The target is a pyridoxamine 5'-phosphate oxidase family protein from Nitrososphaerota: MIQYLIDSDIPIRLACLSTSDWPAVVSLWYVYRGEKFYCATQNTAKIVKYLRCSPKCGFEIAGDRFPYRGIRGYGKASILKDKGEDILRLLVQKYFKGKETSRLYKLLLSEKHLQDEVAIEVAPVSMFEWDYKERMSDSV

The starting design is an 87-residue minibinder: GIEKFLVKREIEGDDDTYYAILERVKKGDNYIYTLYFEILGKEYDLEMEAPESISIEDVLREFAEDIAQLILMMDGSEVSVKLTLLN

A model of the two together, with the target as the first chain:
């Protein structure tokens, strides 16, 4: 199941408390390393502000097609200002492999963009996996 | 010479309207298009070379897809972006 997540292009969905007390949900590209999820985004992003104020978050990586399967949990987010470029480079390697001449690839790696990129580290506290195909196929 | 167009950027669910500048320069049977725009207070540009047979509207649709992906990378928002020429 973890390998399924690593090999897919399904984003991680992060749920967190916004500054207006409404729950917020965002979708981010991620890499999974050292039993943690790493995303990259701009330091000015709303999600970065929210997680700095309230680092407890929920997360889910799940497909939107039958059979429904994925991973869900909750954990603690940390904003790593000095790791944004490193994580972004891993993300573009994962999602832009074979597309390194694309205009978006070049834009994401431009100095103007990189200078404000930060990493979001999500350390799971609780995590579980499901596969409804296996459960549904056994049901009568 | 350089042709310049004013472009409107709209994002589904966002009442704010943003403006961008599209430039194109002829290069043989192609045009070089450059879109200048702003996201989260940062000025960006994207460049594309396309045959004369490709409409400006098709070029803008490709740039709109790039901008939607950029917004996702910059702040985690999944959005639909529409770029429209203004006369």
């Amino acid at each position: 199941m973890i390998q399924y997540l690593i090999d897919s292009d399904i984003p991680i969905r992060l749920a967190c408390l916004s500054t207006s007390d409404w729950p917020a949900v965002v979708s981010l590209w991620y890499v999974y390393r050292g039993e943690k999820f790493y995303c990259a985004t701009q330091n000015t992003a709303k999600i970065v502000k929210y997680l700095r104020c309230s680092p407890k978050c929920g997360f889910e990586i799940a497909g939107d097609r039958f059979p429904y399967r994925g991973i869900r949990g909750y954990g603690k987010a940390s904003i790593l200002k000095d790791k944004g470029e490193d994580i972004l480079r891993l993300l573009v390697q994962k999602y832009f492999k074979g597309k390194e001449t694309s205009r978006l690839y070049k834009l994401l790696l431009s100095e103007k963009h990189l200078q404000d990129e930060v990493a979001i580290e999500v350390a799971p506290v609780s995590m579980f996996e499901w596969d409804y195909k296996e459960r549904m196929s056994d049901s009568v | 010479g350089i042709e310049k167009f004013l472009v409107k950027r709209e994002i589904e669910g966002d009442d704010d309207t943003y403006y961008a500048i599209l430039e194109r320069v002829k290069k043989g049977d192609n045009y070089i298009y450059t879109l200048y725009f702003e996201i989260l207070g940062k000025e960006y540009d994207l460049e594309m070379e396309a045959p004369e047979s490709i409409s400006i509207e098709d070029v803008l649709r490709e740039f709109a897809e790039d901008i939607a992906q950029l917004i996702l990378m910059m702040d985690g928002s999944e959005v639909s972006v529409k770029l429209t020429l203004l006369n």

The site has two neighboring parts. On a helical face of the target, R103, L104, L107, L108, K112, H113 and D116 meet the binder's fourth strand and helix. The end of that helix and the following loop reach target S27, W29, T41, Q42 and A45, which lie in strands and loops. All structures and binding effects are computed rather than measured. Each variant is made from the best design so far, called the reference, and compared with it.

The first replacement modeled is L72F, and it appears to enhance binding greatly. Near the end of the binder helix, leucine rests against target S27 alone, whereas phenylalanine also reaches L28 and W29. The broad ring probably covers this patch better, outweighing the loss of backbone hydrogen bonds from binder M74 and D75 to target T41 and from binder G76 to target S27. This variant becomes the reference.

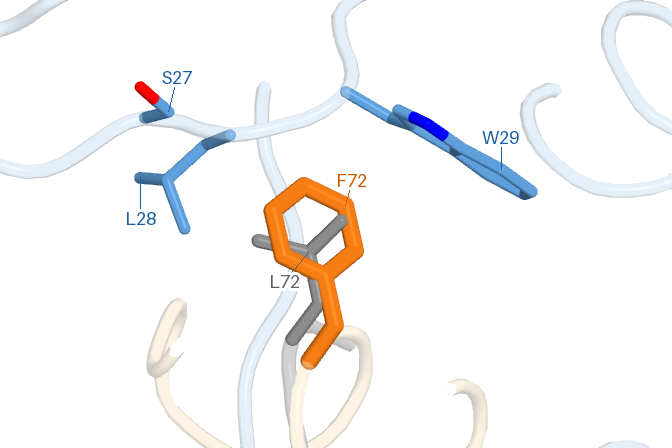
L72F beside target S27, L28 and W29, with the old side chain gray, the new one orange and target residues blue. Here and below, any dashes link polar atoms that lie close in one sampled model; the text goes by what most predictions agree on, which may be fewer bonds.

With I2V, Y18K and I39V, the binder is predicted to grip the target better. These positions, in a loop and the second and third strands, make no lasting target contact before or after, so the contacts do not explain the gain. No single replacement can be credited, and all three join L72F in the reference.

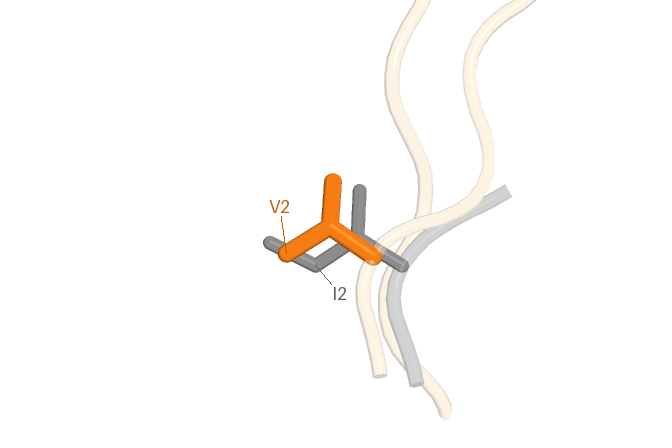
I2V, with no target residue close enough to draw.

The K26R variant's predicted binding parallels that of the reference. The replacement preserves a positive charge on the second strand, where neither side chain engages the target. It is not retained.

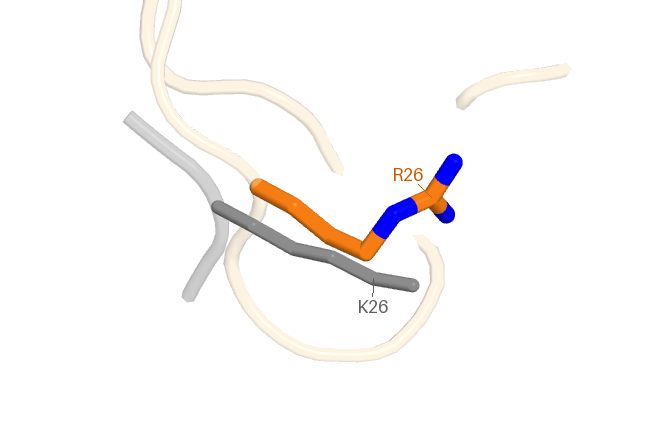
K26R, with no target residue nearby.

If the binder receives F37L, K42R and E47L, it is expected to bind far less strongly. On the fourth strand, R42 keeps the salt bridge to target D116 but loses lysine's hydrogen bond to the target K112 backbone, while position 47 still only grazes target R103. Position 37 gives up a marginal contact with target L107, and binder L46 and F63 both leave target R103. The smaller L37 may support the binding face poorly, but the three effects cannot be separated. The reference stands.

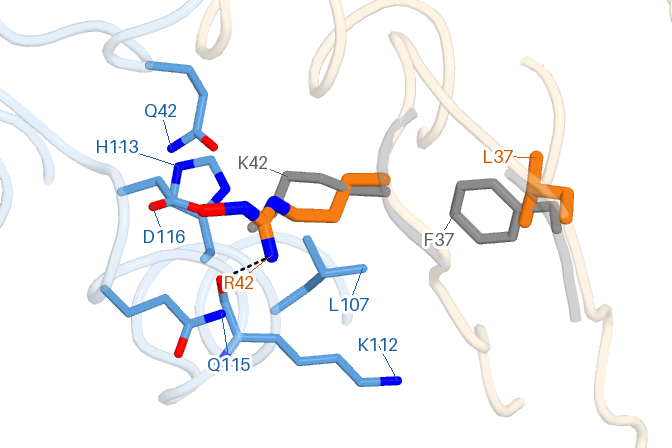
K42R and F37L with target residues including L107, K112 and D116.

When E62D is introduced, the modeled complex is about as tight as before. Glutamate on the binder helix forms a salt bridge with target R103, which the shorter aspartate scarcely reaches. That bridge seems dispensable, perhaps because binder D66 pairs with the same arginine. The reference keeps E62.

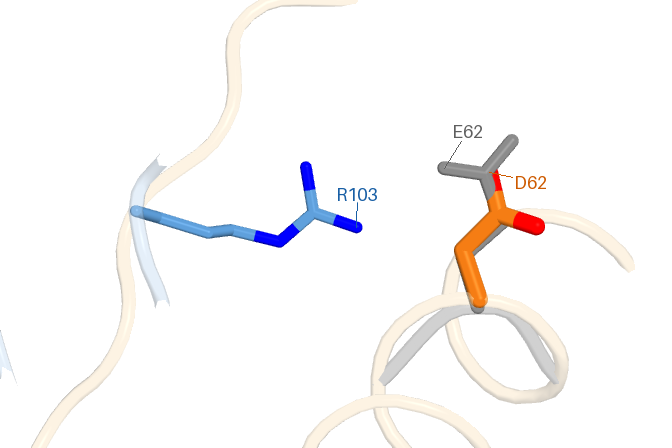
E62D beside target R103.

If M48Y is introduced, binding is predicted to stay about the same. Methionine and tyrosine both lie against target R103 from the fourth strand, and the ring finds no additional partner. M48 stays.

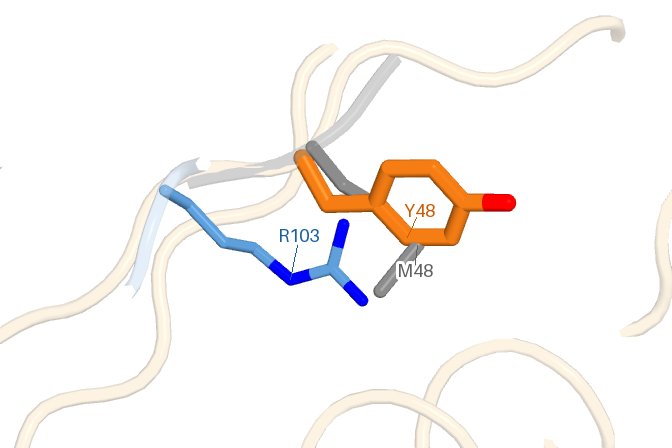
M48Y beside target R103.

Modeled next is Q69L, which appears to leave binding essentially unaffected. Glutamine on the helix contacts target W29 and L104; leucine keeps both and adds target F96. A nonpolar side chain suits these neighbors, but the extra contact brings no evident benefit, and the replacement is not adopted.

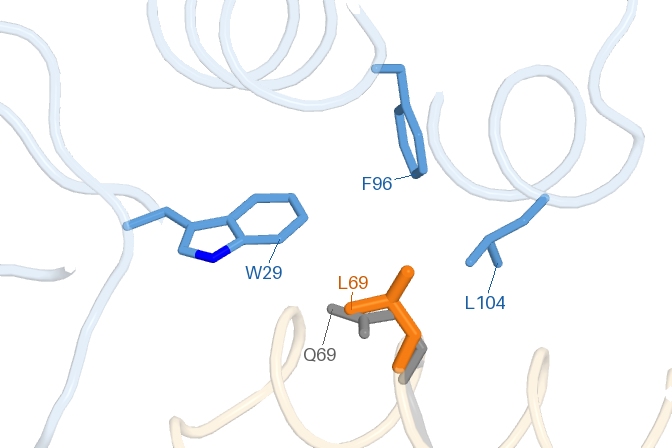
Q69L among target W29, F96 and L104.

With S53T, the binder's computed grip on the target is about the same. The replacement adds a methyl group in a loop that has no steady target contact at this position with either residue. The reference is unchanged.

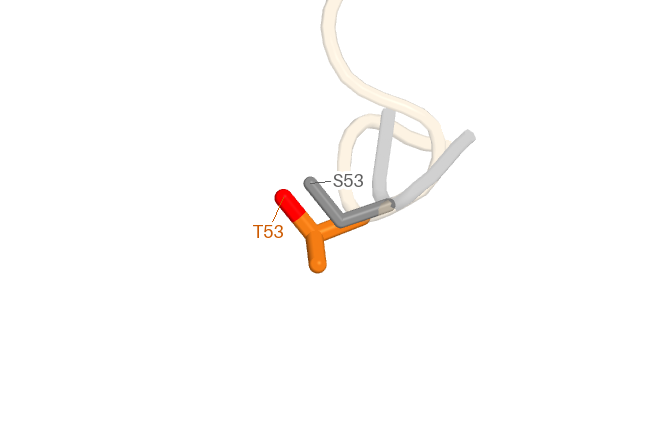
S53T, with no target residue within drawing range.

The variant combining M48R, E62L and M74Q falls far short of the reference in predicted binding. Positions 48 and 62 both lose contact with target R103, as does binder F63, and the salt bridge from binder D66 disappears. Adding a positive charge and removing a negative one near an arginine plausibly disfavors this cluster. At the helix end, Q74 preserves methionine's contacts with target Q42 and adds target H113, but binder Y44 loses its hydrogen bond to that histidine. Either region could be responsible, and none of the replacements is kept.

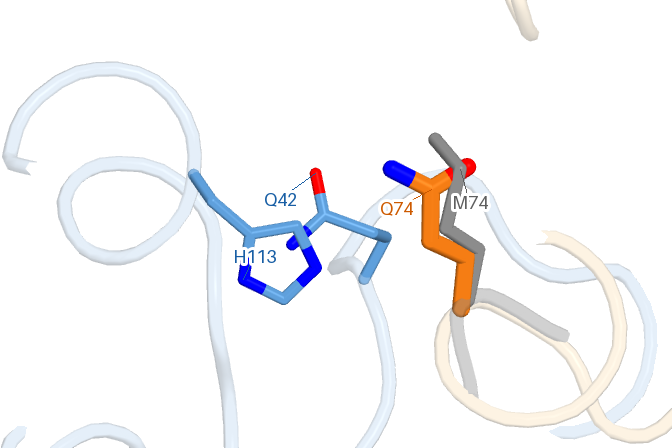
M74Q beside target Q42 and H113.

If the binder carries E47Y, E62K and M74L, it is predicted to bind far less strongly. No reliable arrangement of the complex emerges, so the new contacts are unknown. Lysine puts a like charge where binder E62 pairs with target R103, and branched leucine may fit against target Q42 less well than methionine, but both explanations are conjecture. The reference is retained.

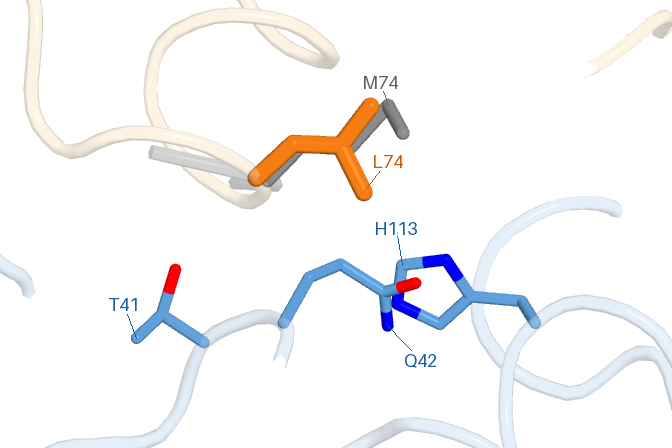
M74L with target T41, Q42 and H113.

When M48Y, I54V and M73P are introduced, the predicted complex is much weaker, and the binder cannot be placed with confidence. M48Y is tolerated alone, and loop residue I54 has no regular target contact, so suspicion falls on M73P. Methionine there touches target W29 and L108, whereas proline lacks both its reach and the backbone NH that supports a helix. The variant is dropped.

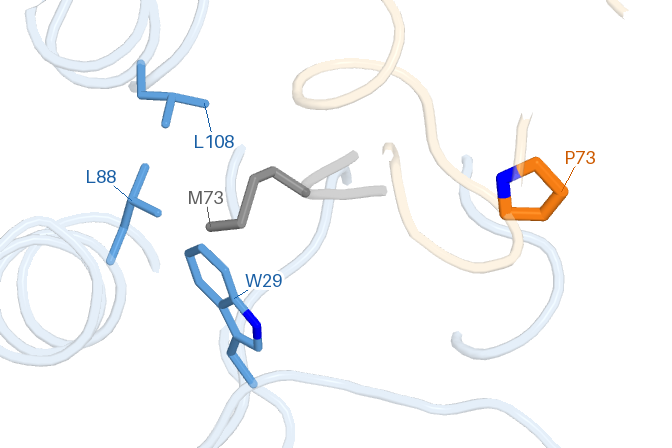
M73P laid onto the reference pose, with target W29, L88 and L108.

If F72V is introduced, binding is expected to weaken sharply. Where phenylalanine covers target S27, L28 and W29, valine only brushes the first two. Binder Q69 also leaves target W29, and binder F63 leaves target R103. Valine is probably too short for this patch, and its β-branched shape is less suited to a helix. F72 stays.

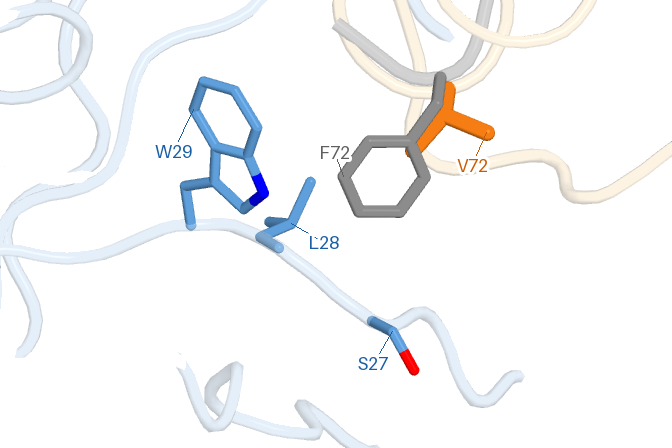
F72V beside target S27, L28 and W29.

The combination modeled here is F37Y, F63L and F72L, and it appears to impair binding severely. No dependable pose is available for reading contacts. F72L reverses the earlier large gain and is a likely contributor, although changing binder F63, which lies against target R103, and adding a hydroxyl at position 37 may also matter. All three phenylalanines remain in the reference.

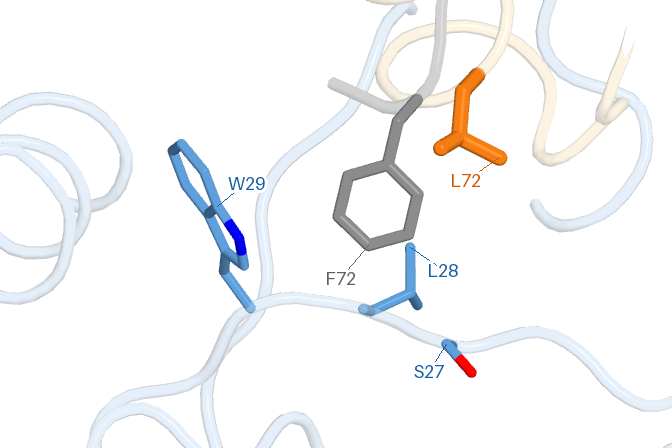
F72L with target S27, L28 and W29.

With F72I, the binder is predicted to grip the target far worse. Like valine, isoleucine makes only glancing contact with target S27 and L28 and misses W29. Hydrophobicity alone thus seems insufficient: the leucine, valine and isoleucine results all point to the reach and flat face of the ring. The replacement is rejected.

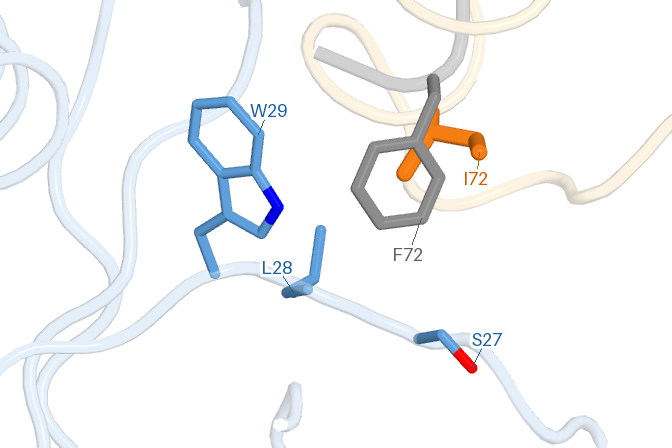
F72I beside target S27, L28 and W29.

The M74N variant's computed binding greatly underperforms the reference. Asparagine still lies against target Q42, but the backbone-to-backbone hydrogen bond with that residue gives way to a backbone hydrogen bond with target T41, and binder D75 loses contact with target A45. A short polar residue with low helix propensity may reseat the end of the helix. M74 is kept.

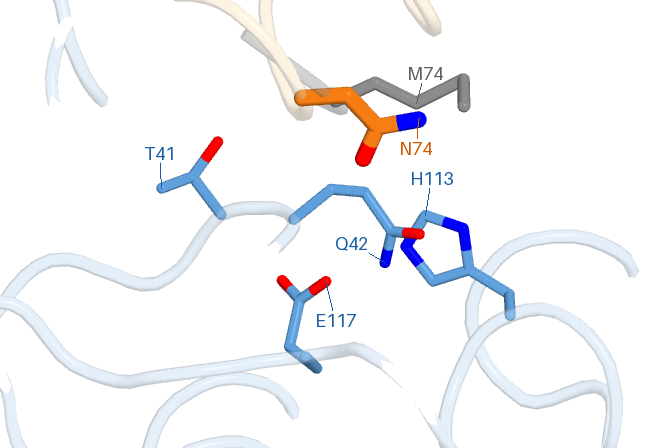
M74N among target T41, Q42, H113 and E117.

If the binder is altered by E62D, D66Y and M74S, it is expected to bind much less strongly. Both salt bridges to target R103 vanish, although Y66 lies against the arginine and hydrogen-bonds to it. S74 holds the backbone bond to target Q42 without methionine's packing, and binder F63, Q69 and F72 lose contact with target R103, W29 and L28, respectively. Since E62D alone is neutral, the other replacements, or the combination, probably account for the decline. The reference stands.

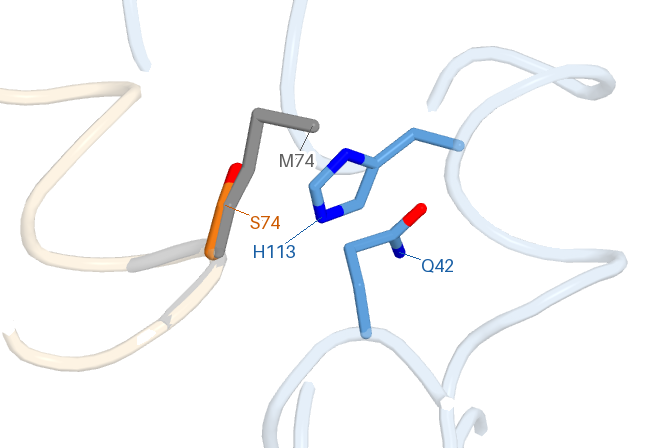
M74S beside target Q42 and H113.

When E47L, E62M and D66P are introduced, the modeled complex is far weaker. Neither M62 nor P66 contacts target R103, and L47 only skims it, as glutamate does. Binder M48 and F63 also leave that arginine, and binder Q69 leaves target W29. Lost charge pairing and a helix distorted by proline are both plausible causes, and the variant is discarded.

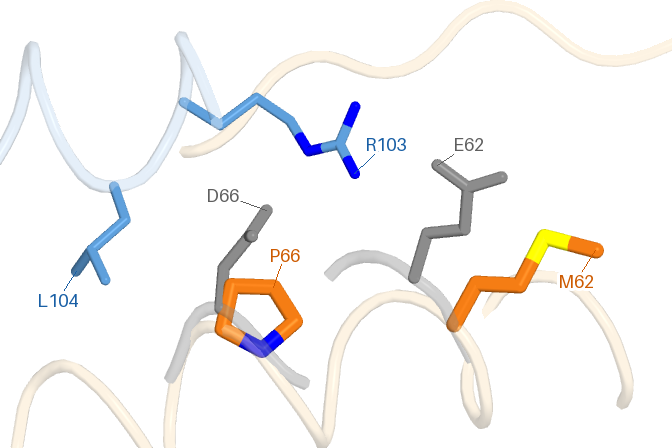
D66P and E62M with target R103 and L104.

If E43A is introduced, predicted binding stays about the same. This fourth-strand position hydrogen-bonds to target K112 through its backbone, which alanine also does, so the acidic side chain seems unnecessary. The replacement is not carried forward.

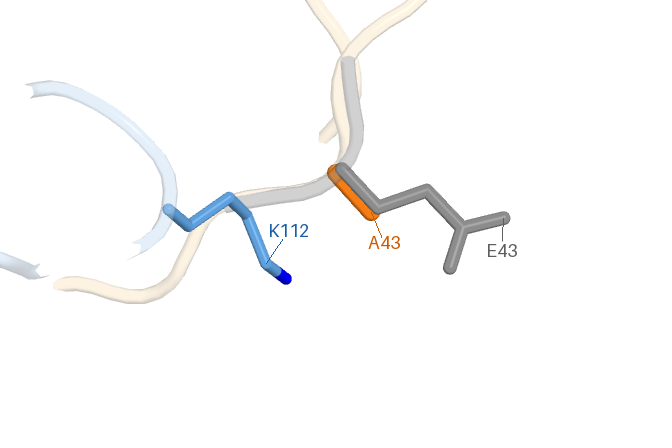
E43A beside target K112.

The replacement modeled in this case is F37I, and it appears to impair binding. Isoleucine loses the ring's faint contact with target L107, and binder L46 no longer rests on target R103. The same losses occur in the variant containing F37L, suggesting that F37 helps position the fourth strand from its place on the third. The reference keeps F37.

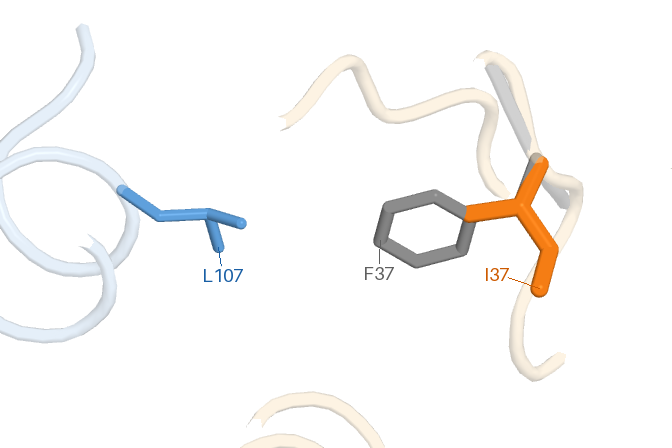
F37I with target L107.

The best design overall carries I2V, Y18K, I39V and L72F, and is predicted to bind far better than the starting design, with a confidently modeled interface: GVEKFLVKREIEGDDDTKYAILERVKKGDNYIYTLYFEVLGKEYDLEMEAPESISIEDVLREFAEDIAQLIFMMDGSEVSVKLTLLN

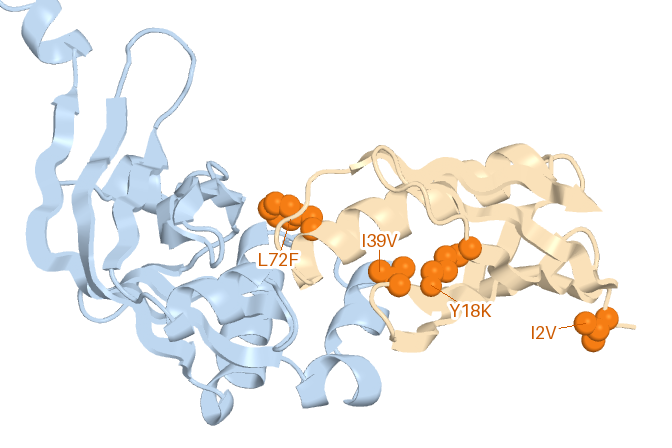
The final complex, with the target pale blue, the binder pale orange and side chains that differ from the start as orange spheres.

For this target, the predictions most clearly favor phenylalanine at binder position 72, spread across target S27, L28 and W29; leucine, isoleucine and valine all fare far worse. They also favor methionine at 74, lying against target Q42 and bonded to its backbone, although only asparagine is tested there alone. Binder Y44, L46, L70 and M73 supply large hydrophobic or aromatic side chains to target L107, L108 and W29, and F37 seems to give indirect support. Binder K42 pairs with target D116, and Y44 hydrogen-bonds to target H113.

Around target R103, the favored arrangement combines an acid at binder position 66 with nonpolar packing from L46, M48 and F63, though the evidence comes largely from combined replacements. Aspartate at 62, tyrosine at 48, leucine at 69 and alanine at 43 are each tolerated without gain. The predictions argue against losing the rings at 37 and 72 and, less directly, against proline in the binding helix, added positive charge near target R103, or removal of both acids that pair with it.